Target, a GAF domain-containing protein from Rotaria (possibly a single domain of it): MELSNQSFIKTIFDSHDTTLEQILNRVVQRVGEILNVDRCFIGVRDPLKERCLVAFVWGRPNFKSNEFSQANWVEEESFVDDDPLYKVALACQSSIYIEDVETTSPEILNRDFESRFCGHRAFIHGHIVQDGVLWGTLEPCVFDHPRQWTEDEHIFIETLLPLLANYVKEYVTKLQIGES

Starting nanobody, numbered sequentially along the chain: QVQLQESGGGLVQAGGSLRLSCAASGHTSSIKTMGWFRQAPGKEREFVGAIRIKSGSTSYADSVKDRFTISRDNAKNTVYLEMNNLKPEDTAVYYCAAGIYGSLFGLTEKTFDYWGQGTQVTVSS

Computed backbone of the complex, before any changes:
Amino acid sequence: MELSNQSFIKTIFDSHDTTLEQILNRVVQRVGEILNVDRCFIGVRDPLKERCLVAFVWGRPNFKSNEFSQANWVEEESFVDDDPLYKVALACQSSIYIEDVETTSPEILNRDFESRFCGHRAFIHGHIVQDGVLWGTLEPCVFDHPRQWTEDEHIFIETLLPLLANYVKEYVTKLQIGES
Amino acid sequence: QVQLQESGGGLVQAGGSLRLSCAASGHTSSIKTMGWFRQAPGKEREFVGAIRIKSGSTSYADSVKDRFTISRDNAKNTVYLEMNNLKPEDTAVYYCAAGIYGSLFGLTEKTFDYWGQGTQVTVSS
């Protein structure tokens, strides 16, 4: 599989007359299938109100995710001091690849927080950044075992994230206008 | 160490209303979230709803969303569960819970640190 092939990655977005919601739902599905993970989600960020929303979620067949069951925005103030990964994302630093939550340094993540609120064992904390602003995260997740992320999977995610940024920013802007 | 004391349980007719209270004592400054769970006979304990103490933001299970309301009185370190239009399926032991994290994402039993002893709510048909 040529995961790093930019032509292949662009096929994830290959659709005529597709809404932003349909495109972003396809992204979480295709990323989840390509990486063969249990769950994949996109959290979107409203940088003006400093809040985030788990807006798009895919789970593999018969997987019961910890549904964040909230179609509601969550204020960043409520969790940012307990979540070092999100602080790194807000600083627009590099994405973080976690092979095993149970053995990762507490300087990188809060194991207690991740275990209680997410439940995943391994995941990618992908940062969707444009022009120095965090617009969201892409998070493929594995639950029952550690997972090594290959060099090709790193390249796949790092190539995909910038392509996502305009779609996610446009989606957040649409939600903000709908609230006016 | 935090202690939680529920009160207000009892017997109520279907369609009626009931208000539960949960008073927190001890090291309450560490508590960021309080909430309610319930357990019907023979079933697993399930989430009902929660409130962030500082902001007052709330989250509810779908099954109770339009009928139950959680509020707080921070001066008394107390939260309330106002239950309206009660149904026989709401019959359960209701447990107060408190947690040191403020997150309202994915709330389950394991996201809370302290638990009350429970109060029985019985809804007769």

The site combines hydrophobic target residues (Val54, Phe68, Val74, Phe79, Phe113, Phe117) with acidic ones (Glu67, Glu75, Glu77, Asp82, Asp112) and the basic Arg116. The nanobody's CDR3 covers the hydrophobic part and Arg116, while CDR2 meets the target's Glu75 and Glu77, and CDR1 its Asp82. All structures and binding effects here are computed, not measured.

## Mutant 1: CDR3 101, 106, 111

The nanobody gets glutamine in place of Tyr101, tyrosine in place of Gly106 and aspartate in place of Thr111. Tyr101 lies against the target's Asp82, Phe113, Arg116 and Phe117 and hydrogen-bonds to its Asp112. Gly106 grazes target Glu67, and Thr111 rests on target Arg116 and Phe117.

Together the changes are predicted to diminish binding sharply. No reliable pose emerges, though the lost aromatic ring is a plausible cause.

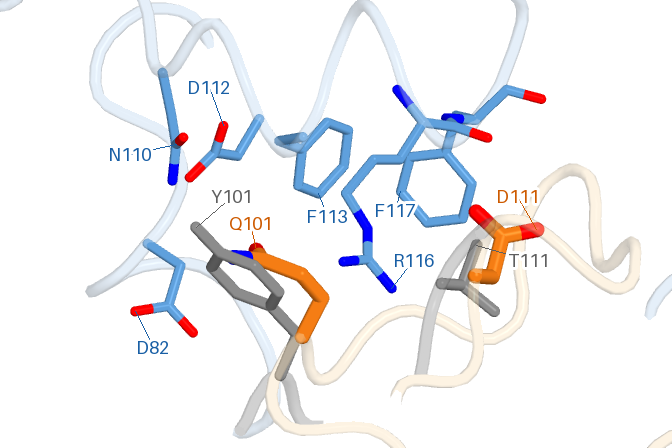
Glutamine 101 and aspartate 111 (orange, old side chains gray) near the target's Asp112, Arg116 and Phe117 (blue). Each close-up shows one of several predicted models, with close polar atoms joined by dashes; the text follows the consensus of the predictions, so the two can differ.

## Mutant 2: CDR3 103, 106

Asparagine goes in place of Ser103, which contacts the target's Phe113 and Phe117, and glutamine in place of Gly106, beside its Glu67.

Predicted binding is essentially unchanged, so the starting design remains the current lead. Asn103 adds target Phe79 and a backbone hydrogen bond to Ser78; Gln106 reaches target Phe68 and the Glu67 backbone. Both positions seem to have room, but burying polar groups may cancel the gain.

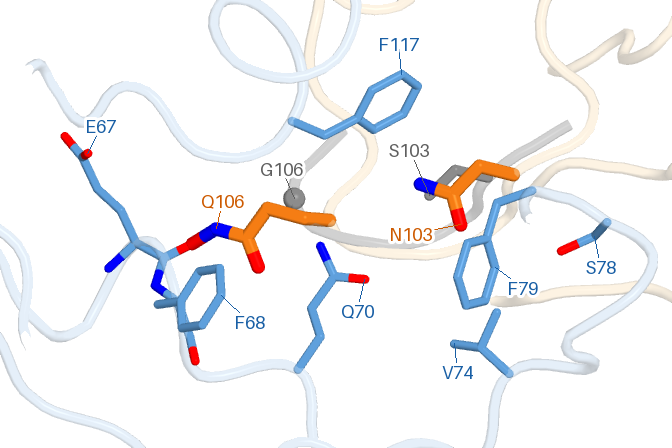
Asparagine 103 and glutamine 106 with target Glu67, Phe68, Phe79 and Phe117.

## Mutant 3: CDR3 110–112

This mutant has serine in place of Lys110 and aspartate in place of both Thr111 and Phe112. All three touch the target's Arg116, Phe112 only lightly. Lys110 also bonds to the target's Ser115 backbone, and Thr111 meets its Phe117.

The predicted effect is strongly negative, with no trustworthy pose. The added negative charge may suit this largely acidic site poorly.

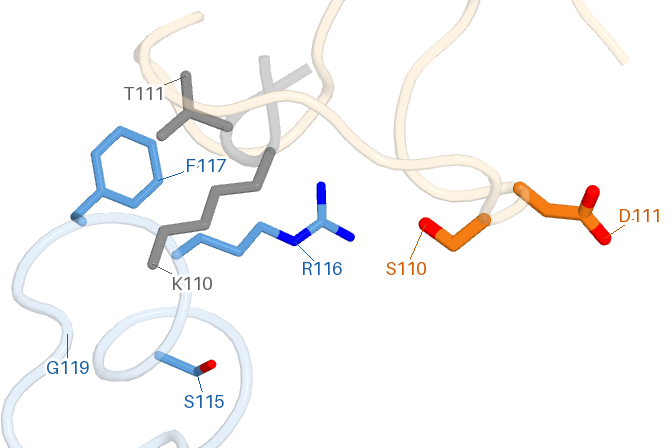
Serine 110 and aspartate 111, overlaid on the earlier pose, by target Ser115, Arg116 and Phe117.

## Mutant 4: CDR3 102, 106

Asparagine comes in place of Gly102, which brushes the target's Ser78 and Asp82, and valine in place of Gly106, near its Glu67.

Predicted binding falls steeply, and the nanobody cannot be placed with confidence. The loop may need glycine's compactness at 102, or may not tolerate a branched residue at 106.

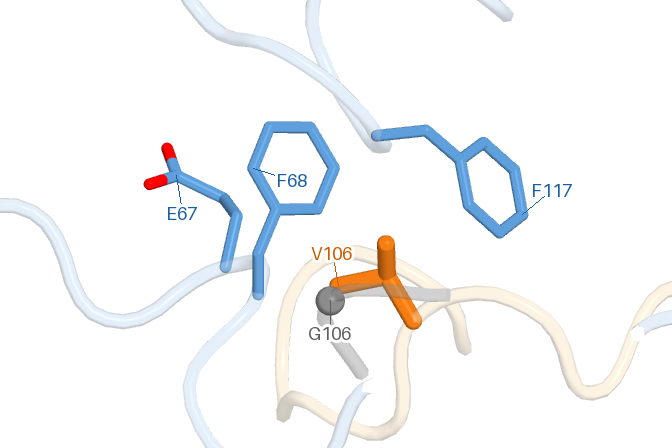
Valine 106 near target Glu67, Phe68 and Phe117.

## Mutant 5: CDR2 55, CDR3 102

Here aspartate stands in place of Ser55, which skims the target's Glu75, and arginine in place of Gly102, beside its Ser78 and Asp82.

The pair is predicted to diminish binding greatly. Arg102 bonds to the target's Glu77 backbone, but Asp55 makes no stable contact, and salt bridges from nanobody Lys32 to target Asp82 and nanobody Arg52 to target Glu75 disappear. Crowding at 102 or repulsion at 55 could be responsible.

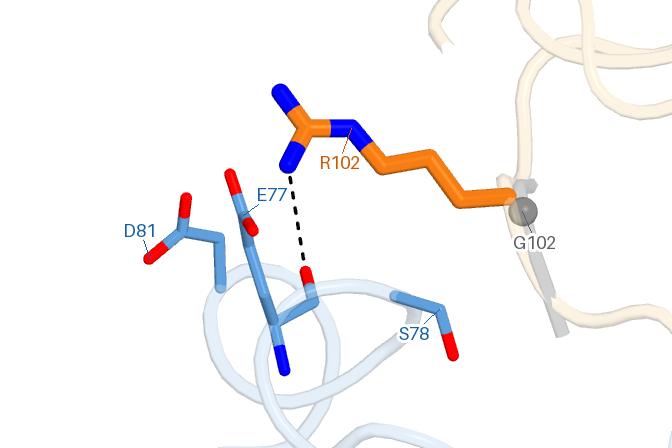
Arginine 102 with target Glu77, Ser78 and Asp81.

## Mutant 6: CDR2 52, 55

Glycine goes in place of Arg52, which pairs with the target's Glu75 and rests on its Ser78, and asparagine in place of Ser55, at the edge of that glutamate.

This is predicted to boost binding, and the mutant becomes the current lead. Gly52 loses contact, but Asn55 hydrogen-bonds to target Glu75 and the nanobody's Gly102 backbone bonds to target Ser78. These bonds may outweigh the lost salt bridge.

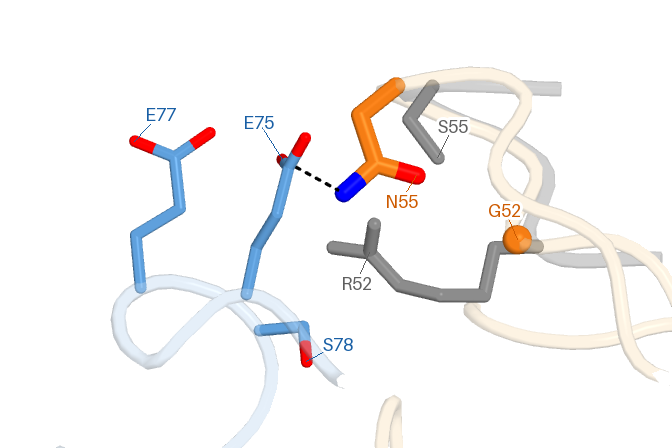
Glycine 52 and asparagine 55 by target Glu75, Glu77 and Ser78.

## Mutant 7: CDR3 107, 112

The changes are valine in place of Leu107, which grazes the target's Glu67 and Phe117, and isoleucine in place of Phe112, which grazes its Arg116.

The predicted effect is negative. Ile112 keeps its light contact, Val107 loses touch, and the nanobody's Gly102 and Thr108 let go of target Ser78 and Glu67, respectively. The original residues may support the loop's shape.

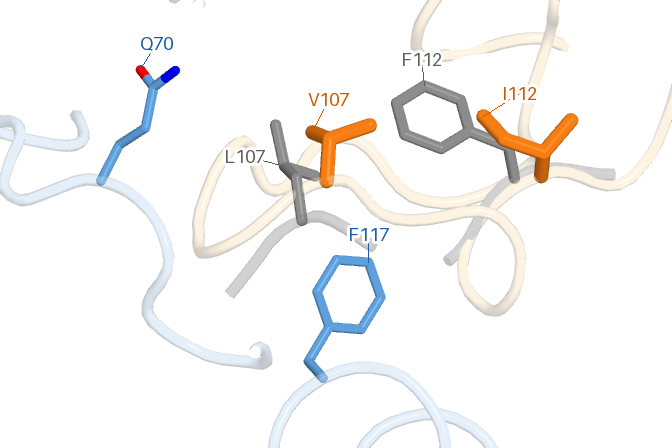
Valine 107 and isoleucine 112 with target Gln70 and Phe117.

## Mutant 8: CDR3 100, 106

Lysine goes in place of Ile100, which has no stable target contact, and asparagine in place of Gly106, loosely adjoining the target's Glu67, Phe68, Arg116 and Phe117.

The changes are predicted to boost binding, and both enter the current lead. Asn106 fits against target Glu67 and Phe68 and bonds to the Phe117 backbone. Nanobody Phe105 trades target Val74 for Phe117, while Gly102 loses its hydrogen bond. Since Lys100 sits near the like-charged target Arg116, Asn106 is the likelier contributor, though neither is tested alone.

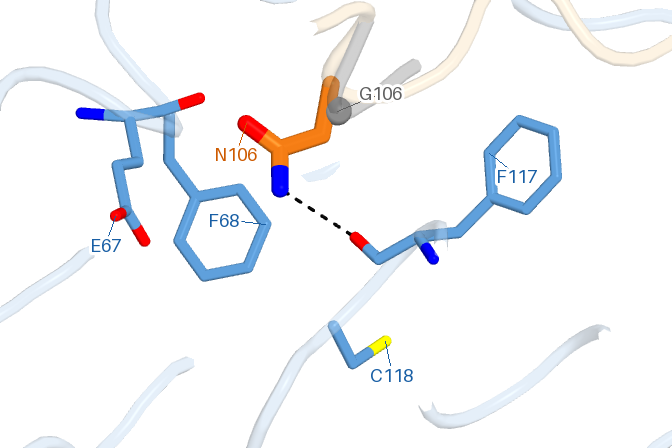
Asparagine 106 among target Glu67, Phe68 and Phe117.

## Mutant 9: CDR3 106, 113

Tyrosine comes in place of Asn106, the partner of the target's Phe117 backbone, and glutamine in place of Asp113, which forms a salt bridge with its Arg116.

The predicted effect is heavily negative. Tyr106 only brushes its neighbours, and Gln113 merely leans on target Arg116. Contacts gained elsewhere apparently cannot replace the hydrogen bond and charge pair.

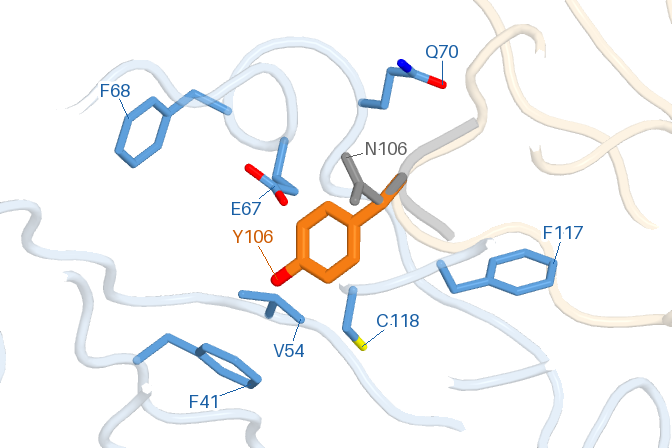
Tyrosine 106 near target Phe41, Val54, Glu67 and Phe117.

## Mutant 10: CDR2 59, CDR3 101, 113

This mutant carries aspartate in place of Ser59, glutamate in place of Tyr101 and tyrosine in place of Asp113. The old residues bond to the target's Asn72, Asp112 and Arg116, respectively, and Tyr101 also covers its Phe113 and Phe117.

Predicted binding drops drastically, leaving no credible pose. Glutamate between the target's Asp82 and Asp112 would probably be repelled.

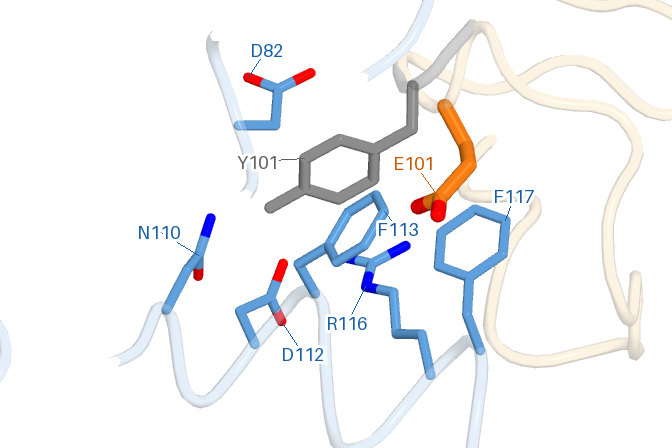
Glutamate 101, overlaid on the earlier pose, among target Asp82, Asp112, Phe113 and Phe117.

## Mutant 11: CDR3 100, 106

Proline goes in place of Lys100, near the target's Arg116, and glycine in place of Asn106, which engages its Glu67, Phe68 and Phe117.

These changes are predicted to diminish binding. Both new residues make only glancing contact, and nanobody Phe105 leaves target Phe117, although Lys110 regains its hold on target Ser115 and Arg116. This fits a useful role for Asn106, but proline could also distort the loop.

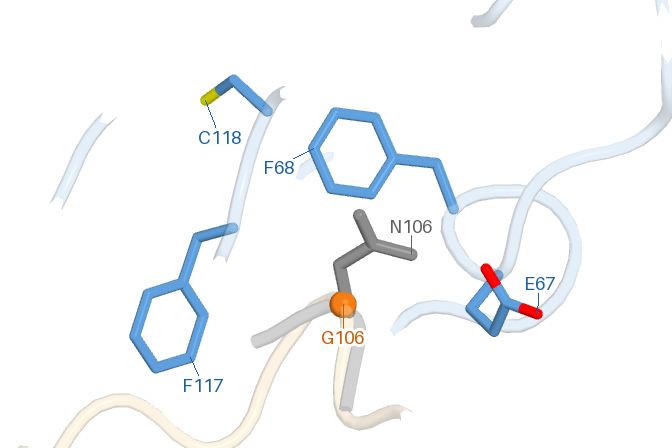
Glycine 106 beside target Glu67, Phe68 and Phe117.

## Mutant 12: CDR3 102, 103

Phenylalanine stands in place of Gly102, just touching the target's Ser78, and aspartate in place of Ser103, against its Phe113 and Phe117.

A large negative effect is predicted, without a dependable pose. Bulk at 102 and a charge buried among aromatic rings are both plausible causes.

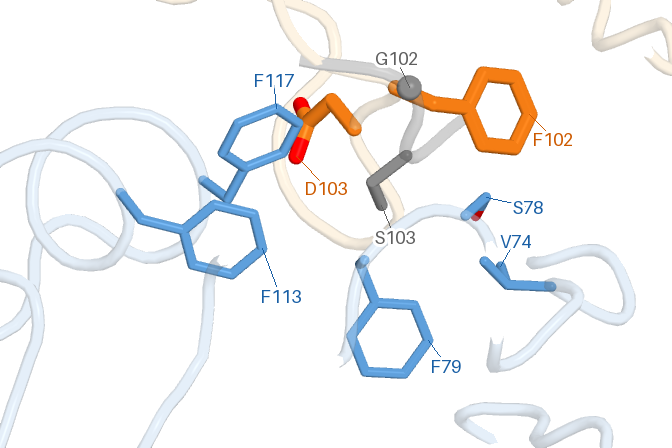
Phenylalanine 102 and aspartate 103, overlaid on the earlier pose, by target Ser78, Phe79, Phe113 and Phe117.

## Mutant 13: CDR3 110, 112, 113

The nanobody receives arginine in place of Lys110, leucine in place of Phe112 and threonine in place of Asp113. The first two lightly touch the target's Arg116, Lys110 also its Ser115, while Asp113 pairs with that arginine.

The trio is predicted to diminish binding severely. Arg110 gains a salt bridge to target Glu67 and hydrogen bonds to Ser115 and Arg116, but Leu112 and Thr113 only skim target Arg116. Losing the aspartate's charge may outweigh those gains.

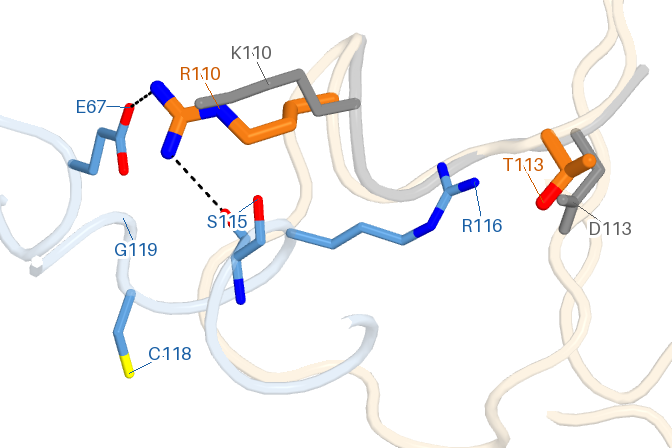
Arginine 110 and threonine 113 with target Glu67, Ser115 and Arg116.

## Mutant 14: CDR2 58, CDR3 101

Asparagine goes in place of Thr58, which has no lasting target contact, and glutamine in place of Tyr101, which spans the target's Asp82, Asp112, Phe113, Arg116 and Phe117.

The predicted effect is strongly negative. Asn58 stays clear of the target, and Gln101 keeps only the Asp112 hydrogen bond and Phe117 contact, suggesting that the ring's broad packing matters.

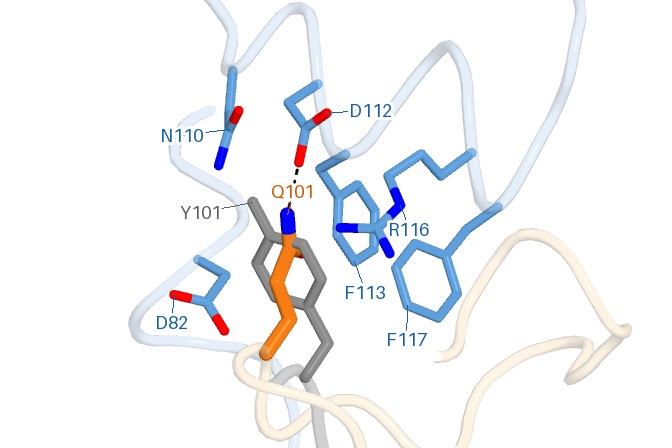
Glutamine 101 with target Asp112, Phe113 and Phe117.

## Mutant 15: CDR3 101, 105

Arginine comes in place of Tyr101, in its niche by the target's Asp112 and Phe113, and lysine in place of Phe105, which nestles against its Val54, Phe68 and Phe117.

Predicted binding is far weaker, and no convincing pose is found. Flexible charged chains probably substitute poorly for rings on these hydrophobic surfaces.

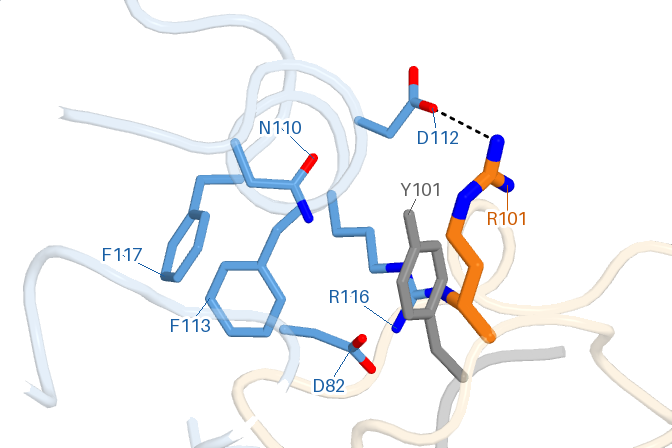
Arginine 101 near target Asp82, Asp112, Arg116 and Phe117.

## Mutant 16: CDR3 101, 104

Isoleucine goes in place of Tyr101, the partner of the target's Asp112 and nearby rings, and phenylalanine in place of Leu104, which grazes its Val74.

This is predicted to diminish binding substantially. The pose shifts: Phe104 settles on target Val74, and Ile101 reaches target Phe79 but loses Asp112 and Arg116. Hydrophobicity alone seems insufficient at 101.

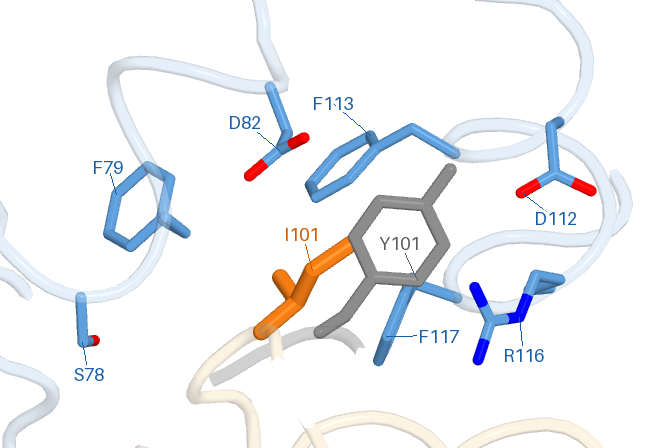
Isoleucine 101 among target Phe79, Asp82, Phe113 and Phe117.

## Mutant 17: CDR2 52, CDR3 103, 104

The changes are arginine in place of Gly52, which makes no stable contact, leucine in place of Ser103, against the target's Phe113 and Phe117, and isoleucine in place of Leu104, near its Val74.

The predicted effect is positive, and all three join the current lead. Arg52 bridges target Glu75 and Glu77, Leu103 adds target Val74 and Phe79, and Ile104 remains peripheral. Nanobody Lys110 re-engages target Ser115 and Arg116, while Ser59 loses target Asn72 and Phe105 loses target Phe117. Charge pairing and fuller hydrophobic packing probably both help, so removing arginine may not have driven mutant 6's gain.

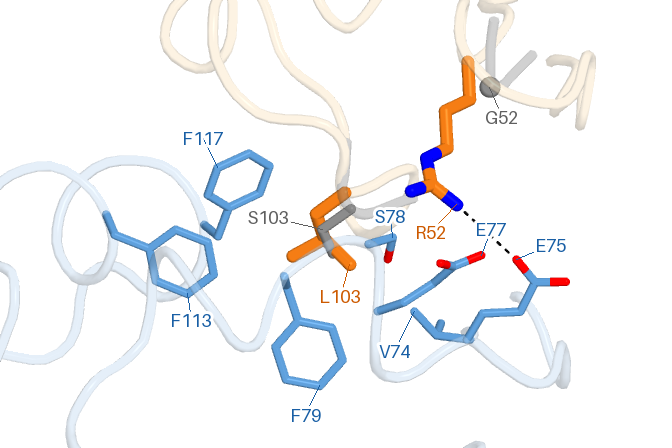
Arginine 52 and leucine 103 with target Val74, Glu75, Glu77, Phe79 and Phe113.

## What the target favors

Mutant 17 is the best design overall, predicted to bind far better than the start, with a confidently modelled interface: QVQLQESGGGLVQAGGSLRLSCAASGHTSSIKTMGWFRQAPGKEREFVGAIRIKNGSTSYADSVKDRFTISRDNAKNTVYLEMNNLKPEDTAVYYCAAGKYGLIFNLTEKTFDYWGQGTQVTVSS

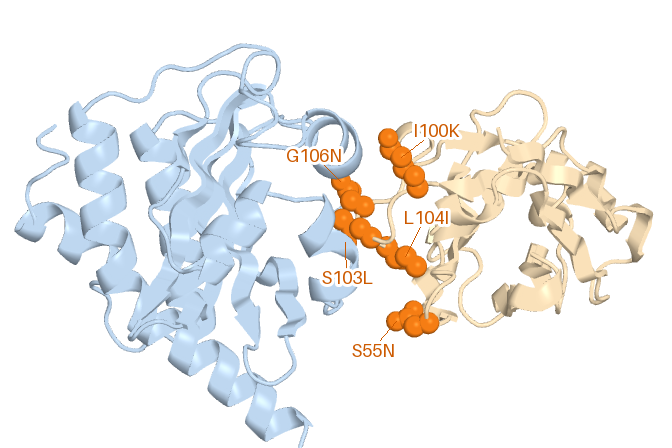
The final complex, with the target pale blue, the nanobody pale orange and side chains differing from the start as orange spheres.

The predictions favor a hydrophobic CDR3 core: tyrosine at 101, combining broad packing with a hydrogen bond to target Asp112; leucine at 103, among the target's phenylalanines; and phenylalanine at 105, against its Val54, Phe68 and Val74. Asparagine suits 106, where it reaches the target's Phe117 backbone.

Around this core they favor complementary polar groups. The nanobody's Arg52, Lys54 and Asn55 meet target Glu75 and Glu77, its Lys100 pairs with target Asp112 in the final model, and its Lys110, Thr111 and Asp113 hold target Arg116.

They argue against replacing the nanobody's Tyr101, Gly102 or Asp113, putting tyrosine or valine at 106, and adding acidic residues at this interface. Every mutant combines several changes, so each single-residue preference remains an inference.